Nanobody variants against a polyketide cyclase from Micromonosporaceae

Target sequence: MTTVDVTVLIDRPIEEVYGFVTDLRNEPKWWLGVSRAERLAGDGGVGTRYTLEAKLLGLSVPTDIEVTEADPPHRLTIVAGGKMPYVCRYAFQPGAKGTELSVTAEIESKFPWRYLGPVLTLVMRHHLRRLNRILAN

Starting nanobody, numbered sequentially along the chain: QVQLVESGGGLVQAGGSLRLSCVVSGSVSSTFDTGWYRQAPGKQRELVAAITSEGRTSYVDSVKGRFTISKDNAKKTVYLQMNSLKPEDTADYFCNLVYRSGRIRRVWGQGTQVTVSS

All structures and binding changes described here were predicted by computer, and none was measured in the lab.

Variant 1. The starting nanobody, which served as the first template, received two CDR3 replacements: G to W at position 102 and I to R at position 104. G102 had no steady contact with the target, while I104 lay against target Y86, V87 and E106. The modelled interface deteriorated, and the template was kept. No binding mode could be assigned with confidence. A charged side chain may have suited the partly nonpolar site of I104 badly, though the bulky tryptophan could also have interfered.

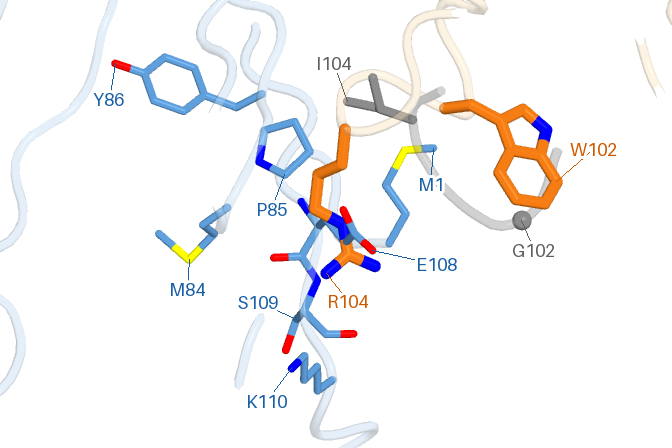
I to R at position 104 and G to W at position 102, overlaid on the template's pose near target M1, P85, Y86 and E108, with old side chains gray, new ones orange and target residues blue. Each close-up shows one of several predicted models, with close polar atoms joined by dashes; the text counts only contacts that most of the models share.

Variant 2. The replacements were V to I at position 28 in CDR1 and R to I at position 100 in CDR3. V28 made no lasting contact, and R100 touched target M1 and formed a salt bridge with target E106. The pair was predicted to strengthen binding and was carried into the template. I28 stayed out of the interface, I100 rested on target M1, V87 and E106, and binder S58 gained a hydrogen bond to the backbone of target A70. Nonpolar packing at position 100 may have been worth more than an exposed salt bridge.

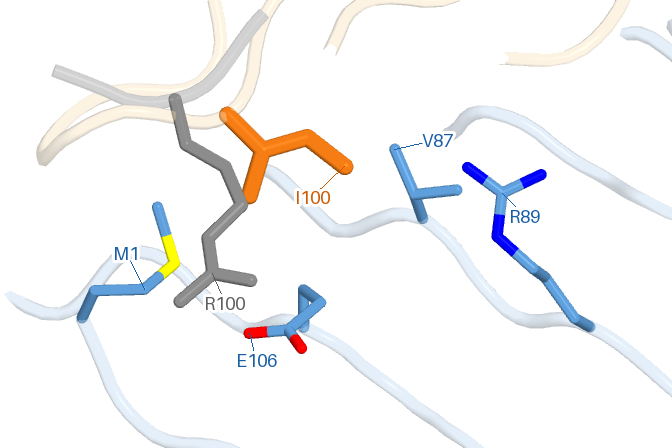
R to I at position 100, with target M1, V87, R89 and E106.

Variant 3. This variant combined I to V at position 100, G to S at position 102 and R to N at position 106. I100 had covered target M1, V87 and E106, G102 had grazed target M1, and binder R106 had formed a salt bridge with target E66. It was a much poorer predicted binder, with an uncertain placement, and was dropped. Neutral asparagine could not preserve the salt bridge and valine offered less packing surface, so either may have contributed.

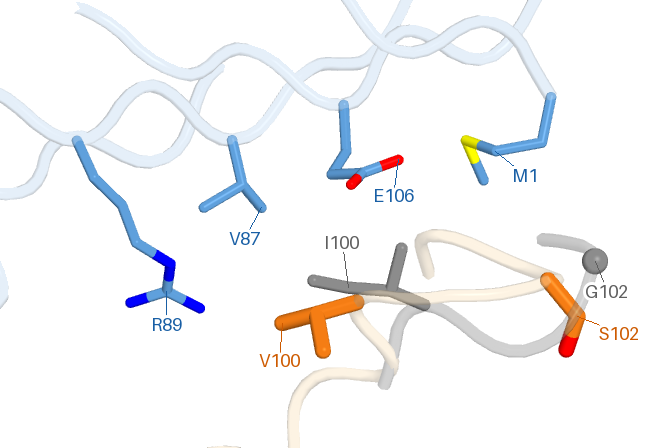
I to V at position 100 and G to S at position 102, overlaid on the template's pose beside target M1, V87 and E106.

Variant 4. CDR3 was changed from I to T at position 100 and from R to D at position 103. I100 had sat on target M1, V87 and E106, and R103 against target E108. The replacements were computed to be strongly unfavorable and were discarded. With no reliable complex to inspect, plausible causes were weaker nonpolar packing by threonine and repulsion between aspartate and E108.

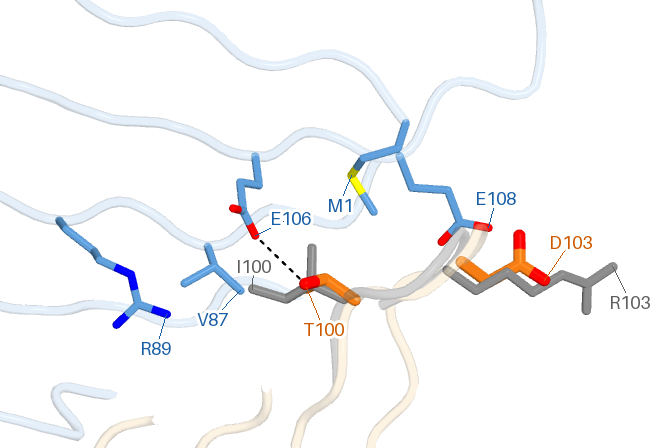
I to T at position 100 and R to D at position 103, with target M1, V87, E106 and E108.

Variant 5. T to A at position 34 in CDR1 was paired with G to Y at position 102. T34 had no stable target contact, and G102 only brushed target M1. The modelled interface improved greatly, and this variant became the template. A34 still made no steady contact and Y102 scarcely reached M1, so the new side chains' contacts did not explain the gain. An effect on the shape of the binder's loops was possible.

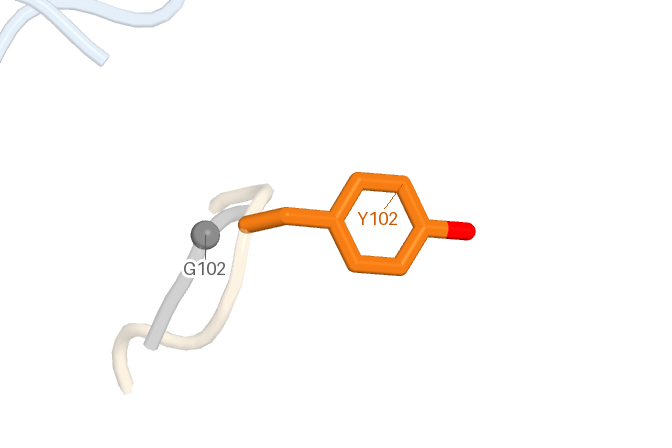
G to Y at position 102, with no target residue near enough to be drawn.

Variant 6. The replacements were S to V at position 58 in CDR2 and R to K at position 103. S58 had touched target V46 and hydrogen-bonded to the backbone of target A70. R103 had formed a salt bridge with target E108, close to the similarly charged target K110. The pair was predicted to impair binding severely and was not adopted. The binder's position became unclear. Valine lacked the serine hydroxyl, and lysine, although positive, may not have reproduced arginine's reach and geometry.

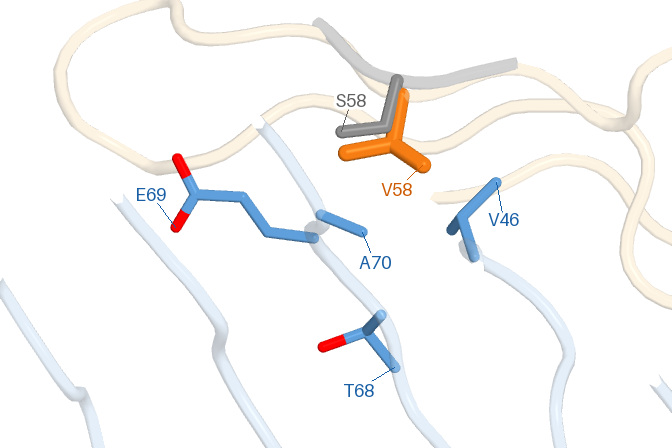
S to V at position 58, overlaid on the template's pose near target V46, T68, E69 and A70.

Variant 7. S to M at position 58 came with Y to L at position 102. S58 had contacted target V46 and the A70 backbone, whereas Y102 had been at the fringe of target M1. The modelled interface deteriorated sharply, leaving the template unchanged. No dependable pose emerged. As in variant 6, a larger side chain without a hydroxyl may have fitted position 58 poorly, although the leucine's share was unknown.

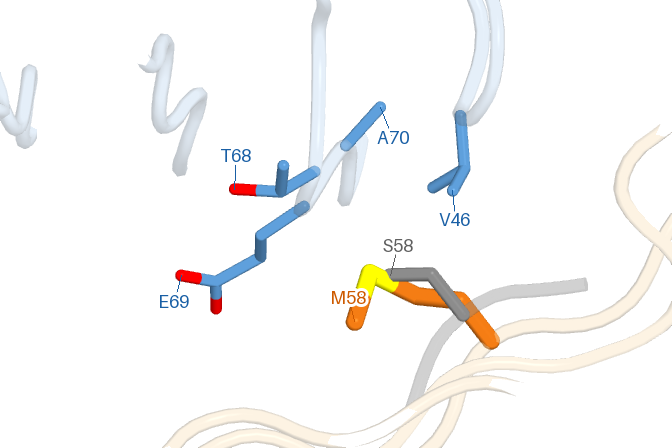
S to M at position 58, with target V46, T68, E69 and A70.

Variant 8. Two CDR3 residues were replaced, V to L at position 98 and I to L at position 104. V98 had lightly touched target V87. I104 had nestled against target M1, P85, Y86 and V87, with a backbone hydrogen bond to target E108. This was a far poorer predicted binder and was set aside. L98 reached target V79 and V87, but L104 retained only P85 and Y86. The hydrogen bond from binder S58 to target A70 also vanished, as did the contact of binder I100 with target E106. The altered side-chain shapes may have shifted how the binder sat.

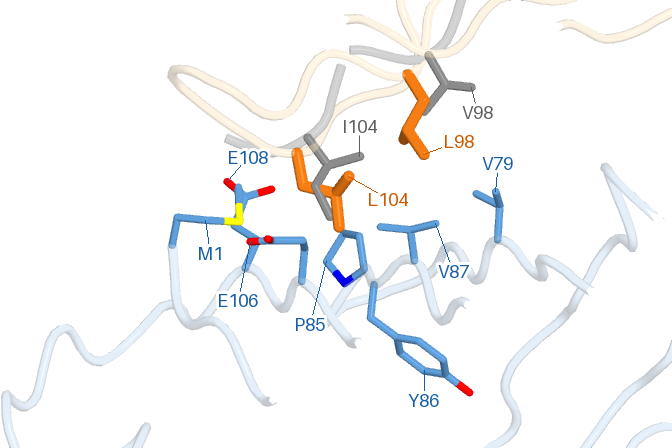
I to L at position 104 and V to L at position 98, with target M1, V79, P85, Y86 and V87.

Variant 9. Y to Q at position 102 was combined with I to M at position 104. Y102 had skimmed target M1, while I104 had engaged target M1, P85, Y86, V87 and E108. The combination was predicted to weaken binding substantially and was dropped. Q102 remained peripheral, and M104 kept P85, Y86 and V87 but lost M1 and the hydrogen bond to E108. Binder A50 gained contact with target T68, but binder S58 lost its bond to A70 and binder R103 its packing on E108. Isoleucine's rigid, branched shape may have held the loop in a way that flexible methionine could not.

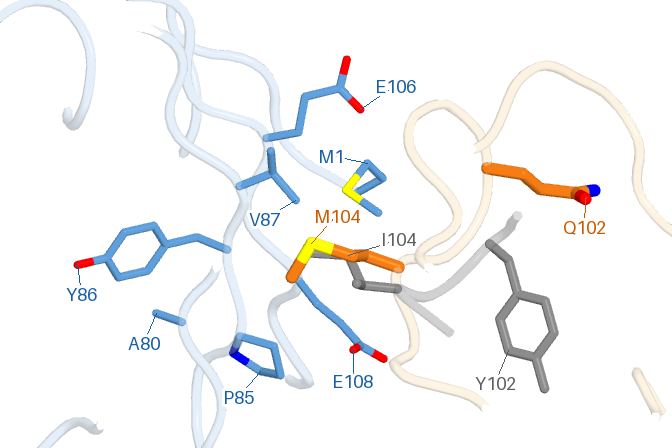
I to M at position 104 and Y to Q at position 102, with target M1, P85, Y86, V87 and E108.

Variant 10. The replacements were R to A at position 103 and I to E at position 104. R103 had paired with target E108, and I104 had occupied the patch around target P85 to V87. They were computed to be highly unfavorable and were not kept. The complex could not be modelled reliably. Removing a salt bridge while placing an acid on a largely nonpolar patch near target E106 and E108 was a likely cause.

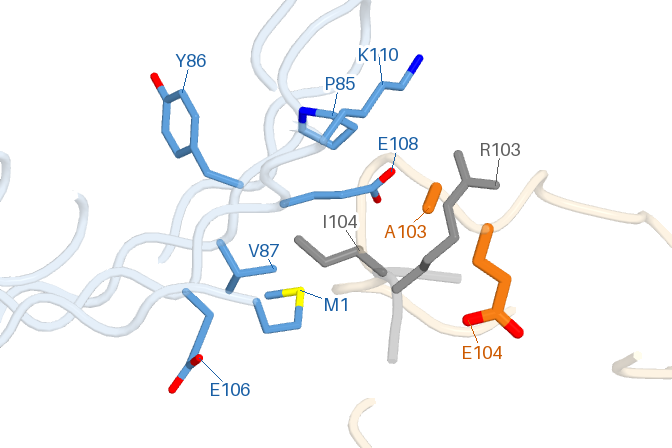
I to E at position 104 and R to A at position 103, overlaid on the template's pose near target P85, Y86, V87, E106 and E108.

Variant 11. In CDR2, T to Y at position 52 accompanied Y to F at position 59. T52 had leaned on target E69, and Y59 had made marginal contact with target V46. The modelled interface deteriorated greatly, so the template stood. The binding mode was unresolved. A tyrosine ring may have been too large for the space beside E69, though loss of the Y59 hydroxyl could also have mattered.

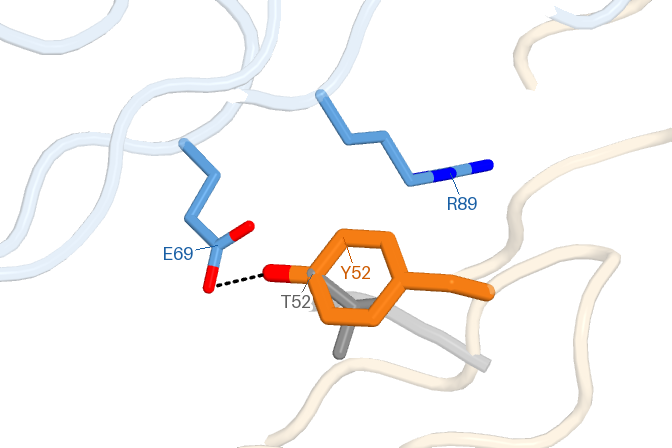
T to Y at position 52, with target E69 and R89.

Variant 12. This variant carried R to E at position 56, Y to L at position 59 and I to M at position 104. R56 had formed a salt bridge with target E69 and lain against target R75, with target R89 nearby. Y59 had grazed target V46, and I104 had covered target M1 and P85 to V87. The set was predicted to impair binding heavily and was discarded. No trustworthy pose was found. Glutamate might have suited the two target arginines but would have faced E69, and M104 had already appeared in the unfavorable variant 9.

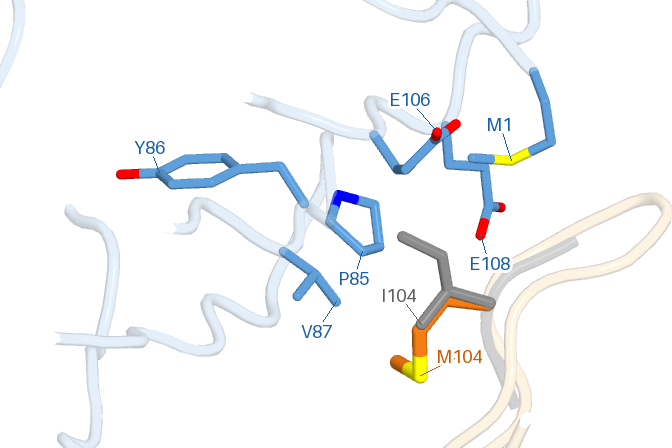
I to M at position 104, overlaid on the template's pose near target M1, P85, Y86 and V87.

Variant 13. The replacements were S to Y at position 53, E to D at position 54 and Y to G at position 102. Neither S53 nor E54 had a steady target contact, and Y102 had only brushed target M1. The result was a better predicted binder and became the template. Y53 lay against target R89, D54 made no lasting contact, and G102 stayed marginal. An aromatic ring packing on arginine was the most plausible source of the gain. The return to glycine suggested that Y102 was dispensable, and hinted that A34 had mattered in variant 5.

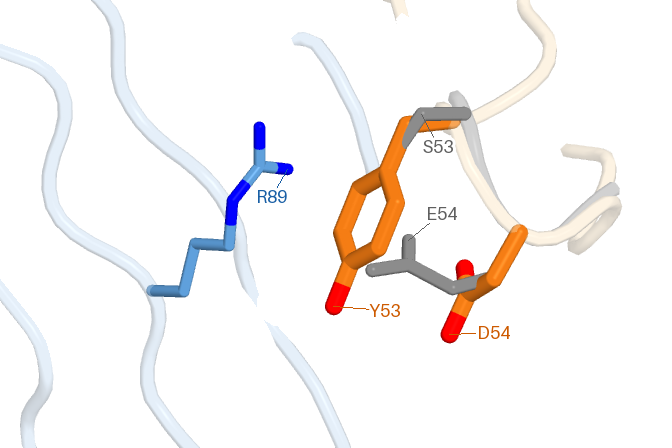
S to Y at position 53 and E to D at position 54, with target R89.

Variant 14. Y to I at position 53 was joined by V to A at position 98 and R to S at position 106. Y53 had rested on target R89, V98 had just reached target V87, and binder R106 had paired with target E66. The variant was computed to be very unfavorable and was dropped. Its placement was uncertain. Losing the aromatic ring and the salt bridge together probably hurt, but their effects could not be separated.

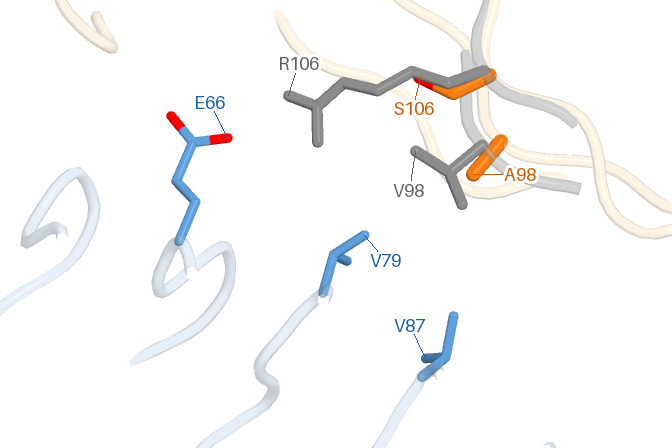
R to S at position 106 and V to A at position 98, overlaid on the template's pose near target E66, V79 and V87.

Variant 15. Three starting residues were restored: Y to S at position 53, D to E at position 54 and I to R at position 100. Y53 had contacted target R89, D54 had made no steady contact, and I100 had lain on target M1 and E106. The reversions were predicted to weaken binding greatly, and the template was retained. S53 and E54 hardly reached R89. R100 touched M1 and regained its salt bridge with E106, while binder S58 lost its hydrogen bond to target A70. The salt bridge apparently could not make up for these losses, consistent with variants 2 and 13.

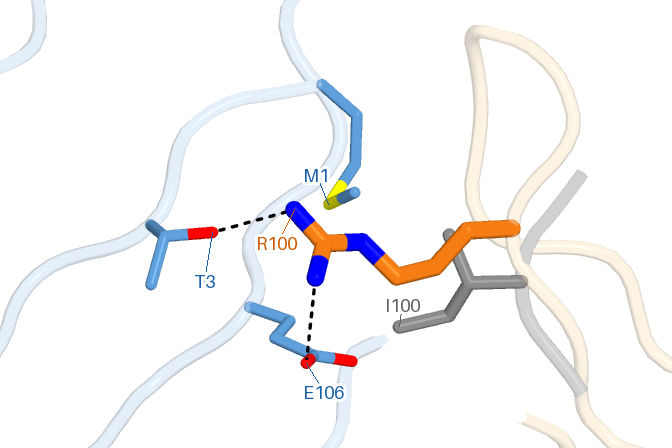
I to R at position 100, with target M1, T3 and E106.

Variant 16. S to D at position 58 was paired with I to L at position 104. S58 had contacted target V46 and the A70 backbone, and I104 had engaged target M1, P85 to V87 and E108. The modelled interface deteriorated steeply, and the variant was not kept. No pose could be trusted. Aspartate may have been repelled by target E69 or the A70 carbonyl, and leucine had already packed less fully in variant 8.

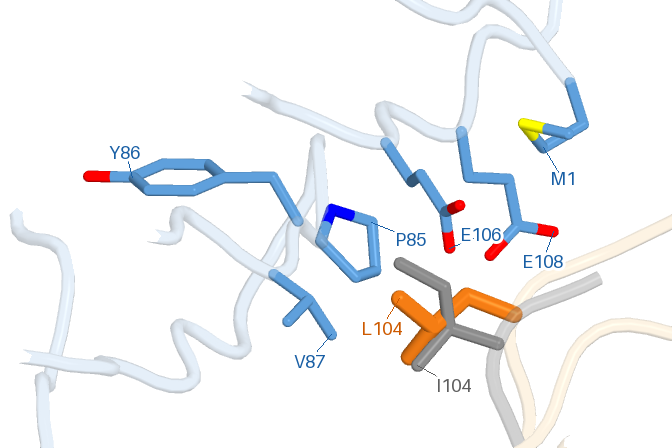
I to L at position 104, with target M1, P85, Y86, V87, E106 and E108.

Variant 13 was the best design overall, with a confidently modelled interface, and was a far better predicted binder than the starting nanobody. It differed from the start by I28, A34, Y53, D54 and I100.

Final sequence: QVQLVESGGGLVQAGGSLRLSCVVSGSISSTFDAGWYRQAPGKQRELVAAITYDGRTSYVDSVKGRFTISKDNAKKTVYLQMNSLKPEDTADYFCNLVYISGRIRRVWGQGTQVTVSS

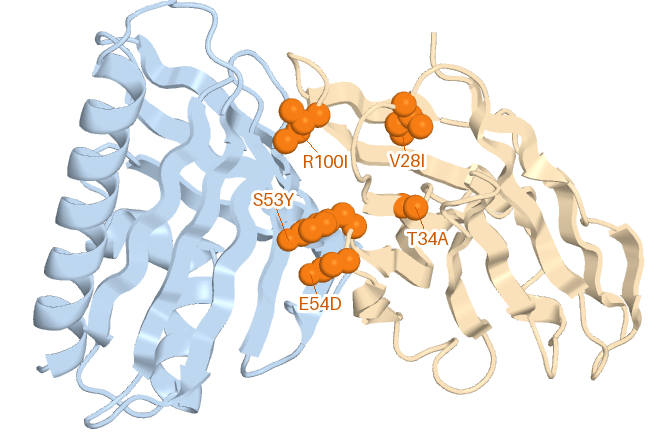
The final complex, with the target pale blue, the binder pale orange and the side chains that differ from the start shown as orange spheres.

The predictions favored a binder that met the target's exposed strands with close nonpolar packing and complementary charges. In CDR3, they favored isoleucine at position 104, against target M1 and P85 to V87, and at position 100, against target M1 and E106. Arginines at binder positions 56, 103 and 106 paired with target E69, E108 and E66, respectively. Target R89 was met by a salt bridge from binder D33 and the ring of binder Y53. CDR2 did best with small hydroxyl-bearing residues: T52 beside target E69, and S58 bonded to the backbone of target A70. The framework also contributed, with binder Y37 on target E66, Q44 hydrogen-bonded to target R49, and L47 on target V46, G47 and T68. A34 was worth keeping although its role was unexplained, and position 102 tolerated either glycine or tyrosine.

The predictions argued against replacing I104, even with leucine or methionine, against enlarging positions 52 or 58, and against removing the arginines that faced the target's glutamates or putting acids in their place. Every variant carried several replacements, so these preferences were inferred from recurring patterns and modelled contacts.